Researcher: The target is a Halobacterial output domain-containing protein from Haloarcula.

Target sequence: MSKSNRRSTDGGSSPPMNVTRKQFDWSETRPSAAVTEHISAITGREQTAFAPLYETIDPEALDSLIDSSDRSTPVSISFEYAGHSVTVRSDGELVVKAPSASIGR

Starting antibody Fv, each chain numbered sequentially: VH: QVQLQQWGAGLLKPSETLSLTCAVYGGSFSGYSSSWIRQPPGKGLEWIGEIDDGGSTNYNPSLKSRVTMSVDTSKNQFSLKVSSVTAADTAVYFCARASELSVILTVWGKGTTVTVSS VL: QSVLTQPPSASGTPGQRVSISCSGSSSKISRAMVWWYQQLPGTAPKLLIFGNDLRPSGVPDRFSGSKSGTSASLAISGLRSEDEADYYCAAGDGSSGGEVFGTGTKVTVL

Modelled complex:
């Protein structure tokens, strides 16, 4: 299904929800759970409304790579999930971006 | 900036069918879910239903038997019909649109007052 | 029935902090993502808070949201006369897949 752009507005009639960032403590929250919980929160849709995360990325592998005890080198993992661009950073940051303008051609 | 414009008959007699239309301007219709919400005088908001750009609908169970929504993608419009109206259907009716891939309503029409005579 | 309950009214003087609670059945609110609408008199609702605590662009930082257990809250700090409005929380309805609105709170600035 084609997606089209929605124009952002300042001052309140149609606020952009294009990019959200949230800080997590990976020792207390699994990155895989944070991804599904955050996308549910920003879309208002239950997690069961999306295809399971494992169809996109192995959740155990994601969790292992991000929450490694060896943190001398920053790790950033990016993938597409539930129509969103997701970036998980080892420093605790989760960045979720709605699809950039999906142009109906 | 995306805007919603809505219109339809505002005064009805009991048993008639309420019919409202909402048009999307300043942006694309495709890829978005659209909703109707109503608000009786002095009362809160009640969700009526939603429709995606392919015509798939989801209605408030308490209204489902009387509600029909439709889309006309060639005109960037979506519509609401509520059959067999009574005075309880008197309300301001809003159209609204969710952001992409979301159910959260970010763009709202200005509302249409519908009065059903008693 | 899924119901998001809010106090019917709240009030304060300019500069005060006002909080509005939003609570539902434990299965709905404890797992639900909550967002908030502001409805100024005679106008359509406008999105104020989403994702429990995120502000859309253009919403002043004196508006804040939080969620704890089965309850969500909207706080208005530094209350101003233009904040006099109706406020509605909302959440997704897991059973029907639609949206559920809270009962609404009228905020009065004294």

Modeller: Every structure and outcome here is a computed prediction, not a laboratory measurement.

Researcher: Will G to P at light position 51 let the binder engage the target more strongly?

Modeller: No, far less strongly, the predictions say. In CDR-L2, glycine only grazes target A41. Proline packs against it, but the binder shifts and light M33 loses A41, despite new contacts elsewhere. A rigid ring may not suit this tight spot.

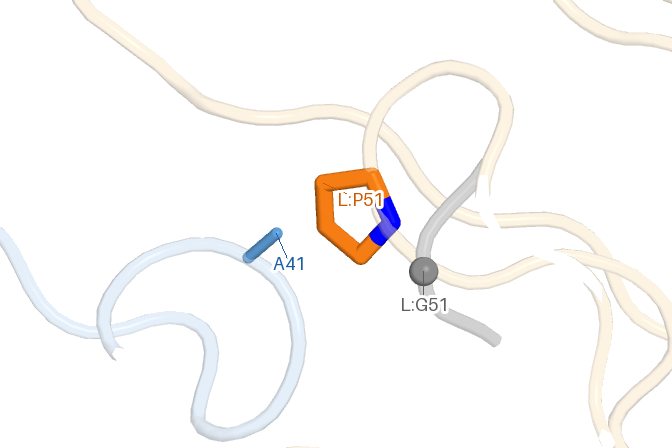
Light G to P at position 51 beside target A41, with the old residue gray, the new orange and the target blue. Here and below, any dashes link polar atoms that lie close in one sampled model; the text counts only contacts that most of the models share.

Researcher: With L to E at heavy position 101, is binding stronger or weaker?

Modeller: Neither; it is predicted to be about equal, so the parent sequence stays. This CDR-H3 leucine rests against target G83, H84 and P99. Glutamate keeps only H84 but adds a backbone hydrogen bond to target R45, which may compensate.

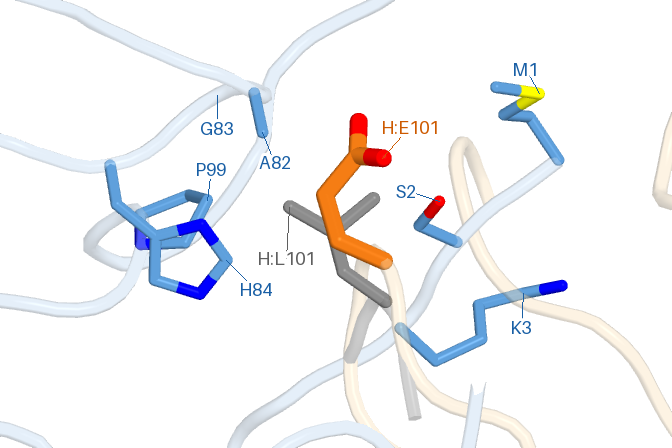
Heavy L to E at position 101, with target G83, H84 and P99.

Researcher: Does G to F at light position 51 reduce the binder's hold?

Modeller: Yes, the predicted hold is reduced. Glycine's faint touch on target A41 gives way to packing against T20 and I42, in a different binding orientation. The ring probably cannot fit the original arrangement.

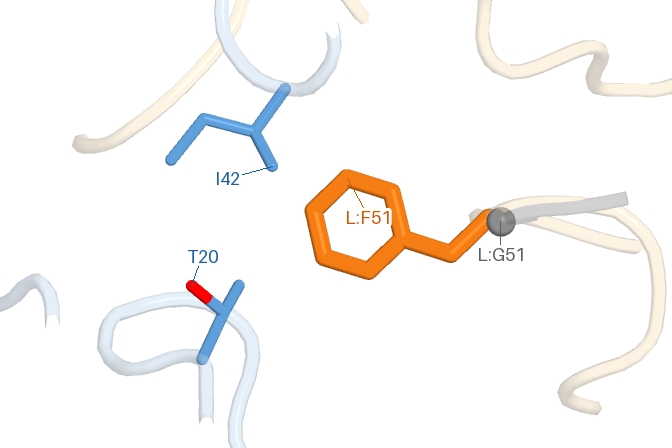
Light G to F at position 51 near target T20 and I42, with the old binder overlaid on the new pose.

Researcher: Will V to Q at heavy position 103 strengthen engagement?

Modeller: No, modelled binding is about as strong, and valine stays. Glutamine gives up packing against target G44 and R45 but keeps the backbone-to-backbone hydrogen bond with T43. Heavy E100 also gains a backbone hydrogen bond to target R45.

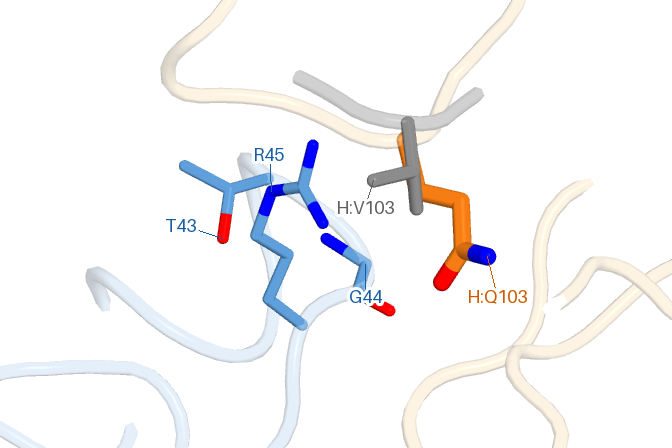
Heavy V to Q at position 103, with target T43, G44 and R45.

Researcher: And V to P at heavy position 103: stronger or weaker?

Modeller: Weaker, by prediction. Proline still touches target R45 but loses G44 and the hydrogen bond with T43. Unlike valine and glutamine, it has no backbone NH to donate, suggesting that this bond matters more than side-chain packing.

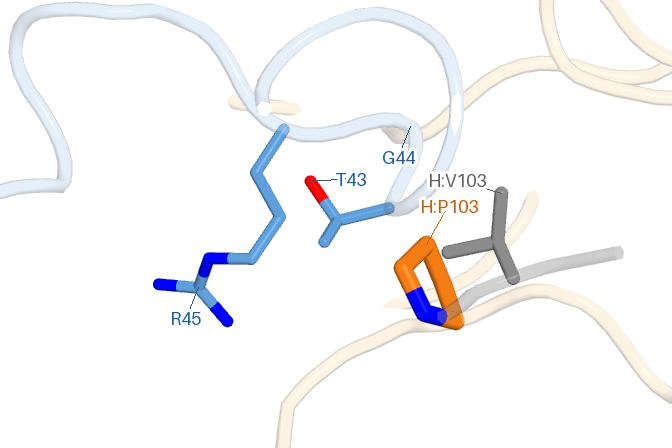
Heavy V to P at position 103, with target T43, G44 and R45.

Researcher: Does T to P at heavy position 106 loosen the hold?

Modeller: Yes, the computed hold drops sharply. Threonine only brushes target P15 and M17, yet the proline variant has no reliable placement on the target. Those contacts explain little; proline may distort CDR-H3.

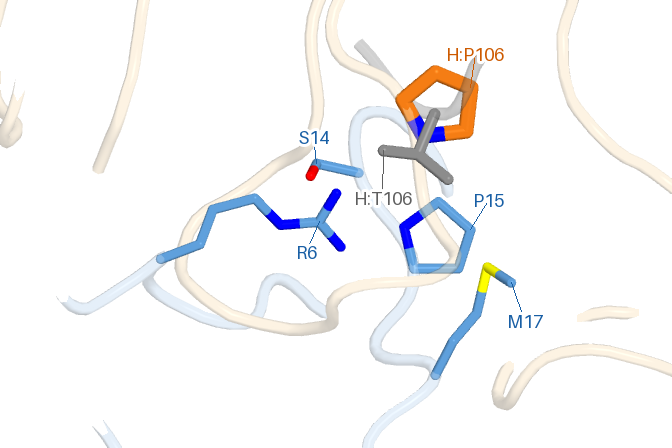
Heavy T to P at position 106, overlaid on the earlier pose near target P15 and M17.

Researcher: Will A to E at heavy position 98, together with V to Q at heavy position 103, strengthen binding?

Modeller: No, predicted binding is far weaker. Heavy A98 has no steady target contact, while heavy V103 meets target T43, G44 and R45. With both replaced, no dependable complex emerges. Glutamine alone is tolerated, so suspicion falls on glutamate.

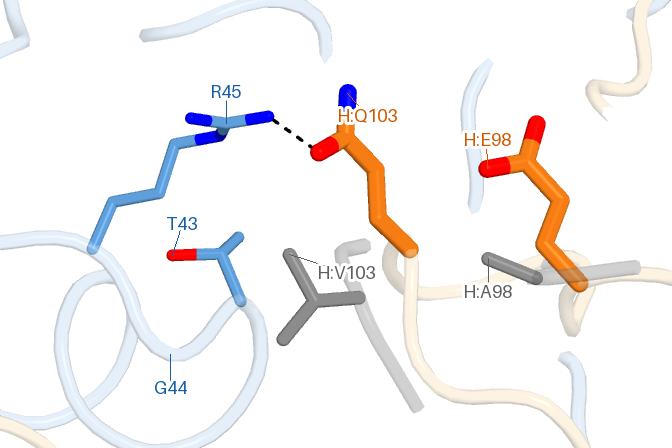
Heavy A to E at position 98 and V to Q at position 103, with target T43, G44 and R45.

Researcher: Is A to E at heavy position 98, on its own, stronger or weaker?

Modeller: Far weaker in the prediction, again without a settled binding mode, so this substitution suffices for the damage. Since alanine makes no lasting target contact, the larger, charged side chain perhaps disturbs the base of CDR-H3.

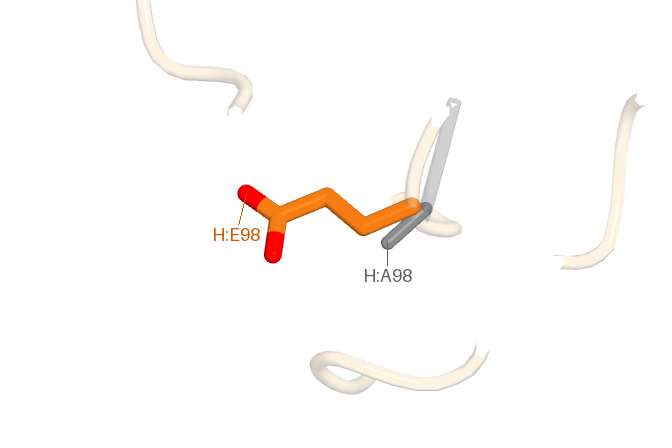
Heavy A to E at position 98, with no target residue close enough to draw.

Researcher: Does pairing D to Q at heavy position 53 with I to G at heavy position 104 reduce the hold?

Modeller: Yes, the expected hold is greatly reduced, and the binder's placement becomes uncertain. Heavy D53 has no stable target contact, whereas heavy I104 lies against target M17, T43 and G44. Removing that hydrophobic side chain is a plausible cause, but this step cannot separate the substitutions.

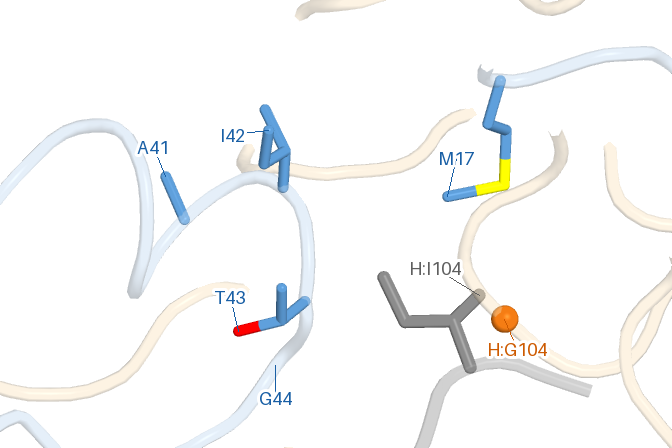
Heavy I to G at position 104, overlaid on the earlier pose near target M17, T43 and G44.

Researcher: Will I to W at heavy position 104 make engagement stronger?

Modeller: No, it is predicted to be far weaker, with no trustworthy bound arrangement. Tryptophan is also hydrophobic, but probably too bulky for the space isoleucine fills beside target M17, T43 and G44.

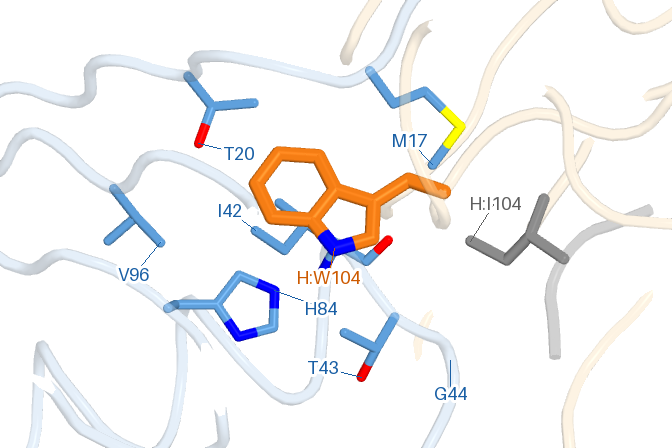
Heavy I to W at position 104, overlaid on the earlier pose near target M17, T43 and G44.

Researcher: Take D to F at heavy position 53 with S to H at heavy position 102: stronger or weaker?

Modeller: Weaker, as modelled. Neither residue at heavy 53 contacts the target steadily. Histidine keeps serine's packing against target T43 but trades the hydrogen bond to its backbone for bonds to target H84 and the I42 backbone. Heavy E100 gains a bond to target R45, while heavy V103 loses target G44. Neither substitution can be blamed alone.

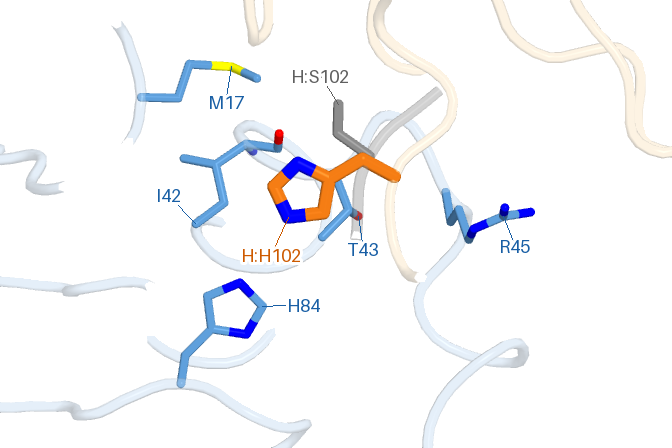
Heavy S to H at position 102, with target I42, T43 and H84.

Researcher: Do S to Y at heavy position 99 and L to F at heavy position 101 together weaken the hold?

Modeller: No, the predicted hold becomes firmer, and both enter the parent sequence. Where serine hardly reaches target M17, tyrosine hydrogen-bonds to target H84 and packs against H84, A98 and P99. Phenylalanine keeps leucine's contacts with target G83, H84 and P99, adding a backbone hydrogen bond to R45. The rings may cover this patch more fully, though the credit belongs to the pair.

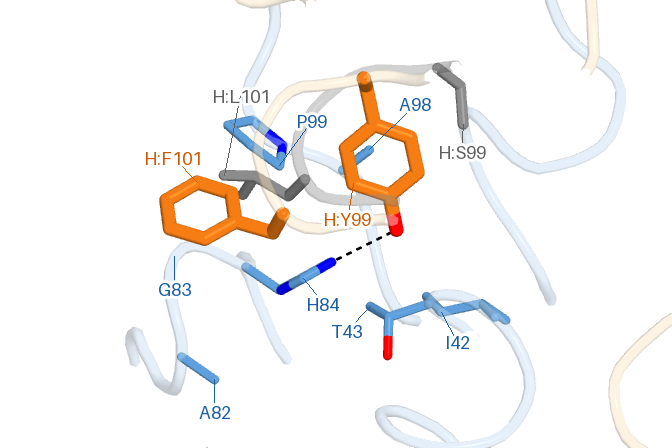
Heavy S to Y at position 99 and L to F at position 101, with target G83, H84, A98 and P99.

Researcher: Will Y to F at heavy position 32 tighten binding?

Modeller: No, computed binding is about the same, so tyrosine stays. It only skims target A101, and phenylalanine makes no consistent contact. The hydroxyl appears to contribute little here.

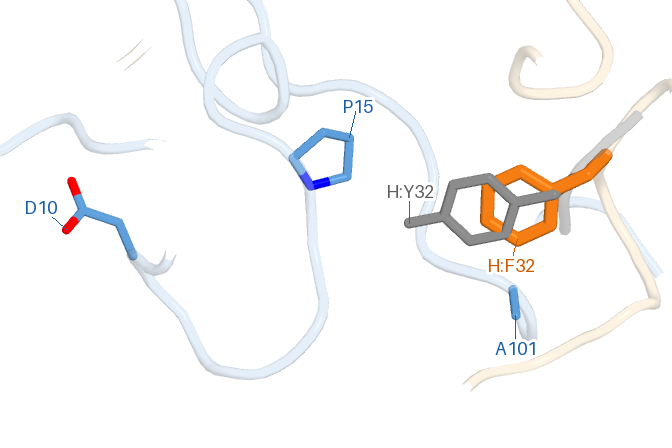
Heavy Y to F at position 32, with target D10, P15 and A101.

Researcher: Which describes I to K at heavy position 104, stronger or weaker?

Modeller: Far weaker, by prediction, and the binder cannot be placed with confidence. Lysine likely buries a charge where isoleucine offers a nonpolar surface to the target around G44.

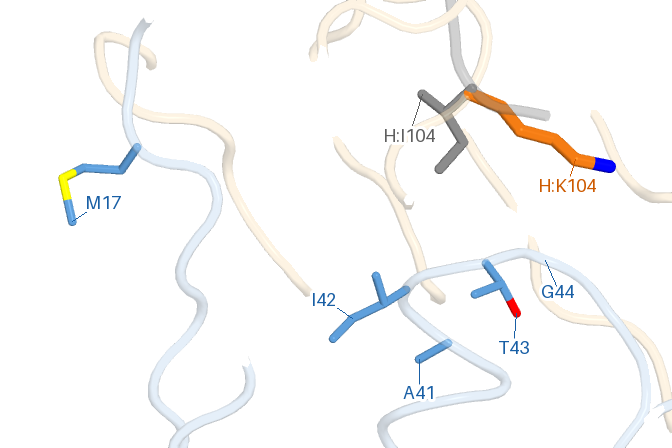
Heavy I to K at position 104, with target M17, T43 and G44.

Researcher: Does G to Q at light position 51 reduce the hold?

Modeller: Yes, the modelled hold falls greatly. In the current parent sequence, glycine forms a backbone-to-backbone hydrogen bond with target A41. Glutamine instead packs against target I42. Despite a new salt bridge from heavy E50 to target R45, heavy Y99 loses target H84 and heavy I104 loses target G44. As with proline and phenylalanine, there seems to be too little room for a side chain.

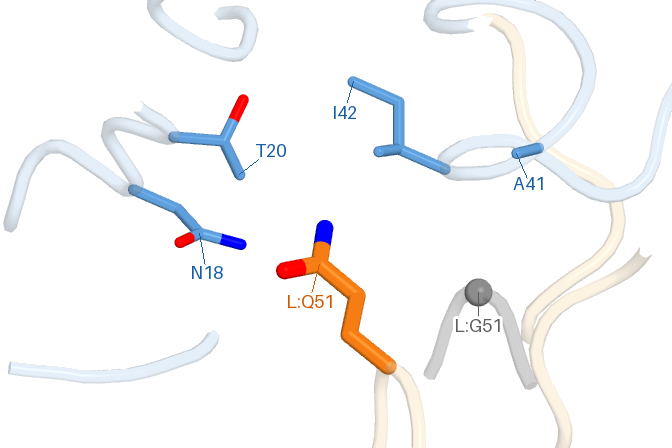
Light G to Q at position 51, with target A41 and I42.

Researcher: Will G to E at light position 92 let the binder engage more strongly?

Modeller: Yes, more strongly in the prediction, and it joins the parent sequence. This CDR-L3 glycine scarcely meets target G44. Glutamate reaches target R45, packing against it and forming a salt bridge, so complementary charge probably helps. Heavy S102 also gains a hydrogen bond to the target's I42 backbone.

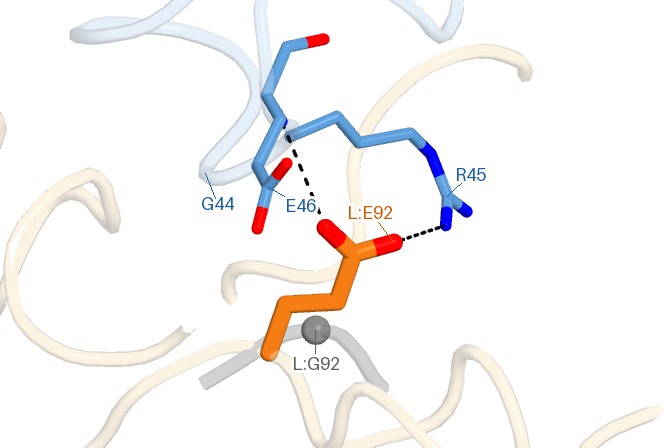
Light G to E at position 92, with target G44, R45 and E46.

Researcher: With R to L at heavy position 97, is binding stronger or weaker?

Modeller: Stronger, as predicted, and leucine is kept. Neither residue contacts the target steadily, so the effect looks indirect, perhaps through reshaping CDR-H3. Heavy Y99 leaves target H84 and P99 to pack against M17 and hydrogen-bond to the P16 backbone, while heavy V2 settles against target P15.

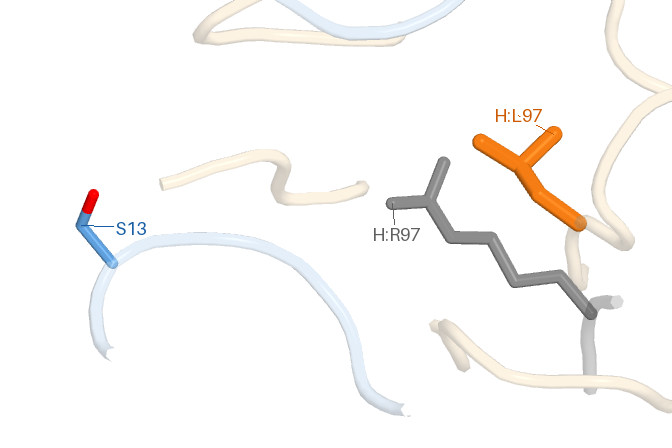
Heavy R to L at position 97, with target S13.

Researcher: Which design ranks best overall?

Modeller: The one carrying heavy L97, Y99 and F101 with light E92. It is predicted to bind far better than the start, with a confidently modelled interface.

Its sequence: VH: QVQLQQWGAGLLKPSETLSLTCAVYGGSFSGYSSSWIRQPPGKGLEWIGEIDDGGSTNYNPSLKSRVTMSVDTSKNQFSLKVSSVTAADTAVYFCALAYEFSVILTVWGKGTTVTVSS VL: QSVLTQPPSASGTPGQRVSISCSGSSSKISRAMVWWYQQLPGTAPKLLIFGNDLRPSGVPDRFSGSKSGTSASLAISGLRSEDEADYYCAAEDGSSGGEVFGTGTKVTVL

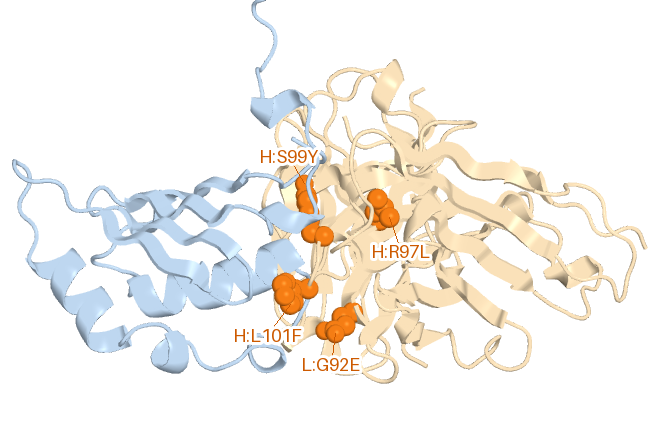
The whole final complex, with the target pale blue, the binder pale orange and side chains that differ from the start as orange spheres.

Researcher: What does this target want from a binder?

Modeller: The predictions favor a close fit around target I42 to R45. Heavy S102 hydrogen-bonds to that backbone, heavy 103 needs its own backbone free to bond with target T43, and heavy 104 suits a medium-sized hydrophobic isoleucine. An acidic light 92 pairs with target R45.

On either side, they favor aromatic and nonpolar packing: heavy F101 against target G83, H84 and P99, and heavy Y99 with light L47 and F50 around target M17. Leucine is preferred to arginine at heavy 97, and glycine to every alternative tried at light 51. They argue against proline at heavy 103 or 106, glutamate at heavy 98, and bulky tryptophan or charged lysine at heavy 104.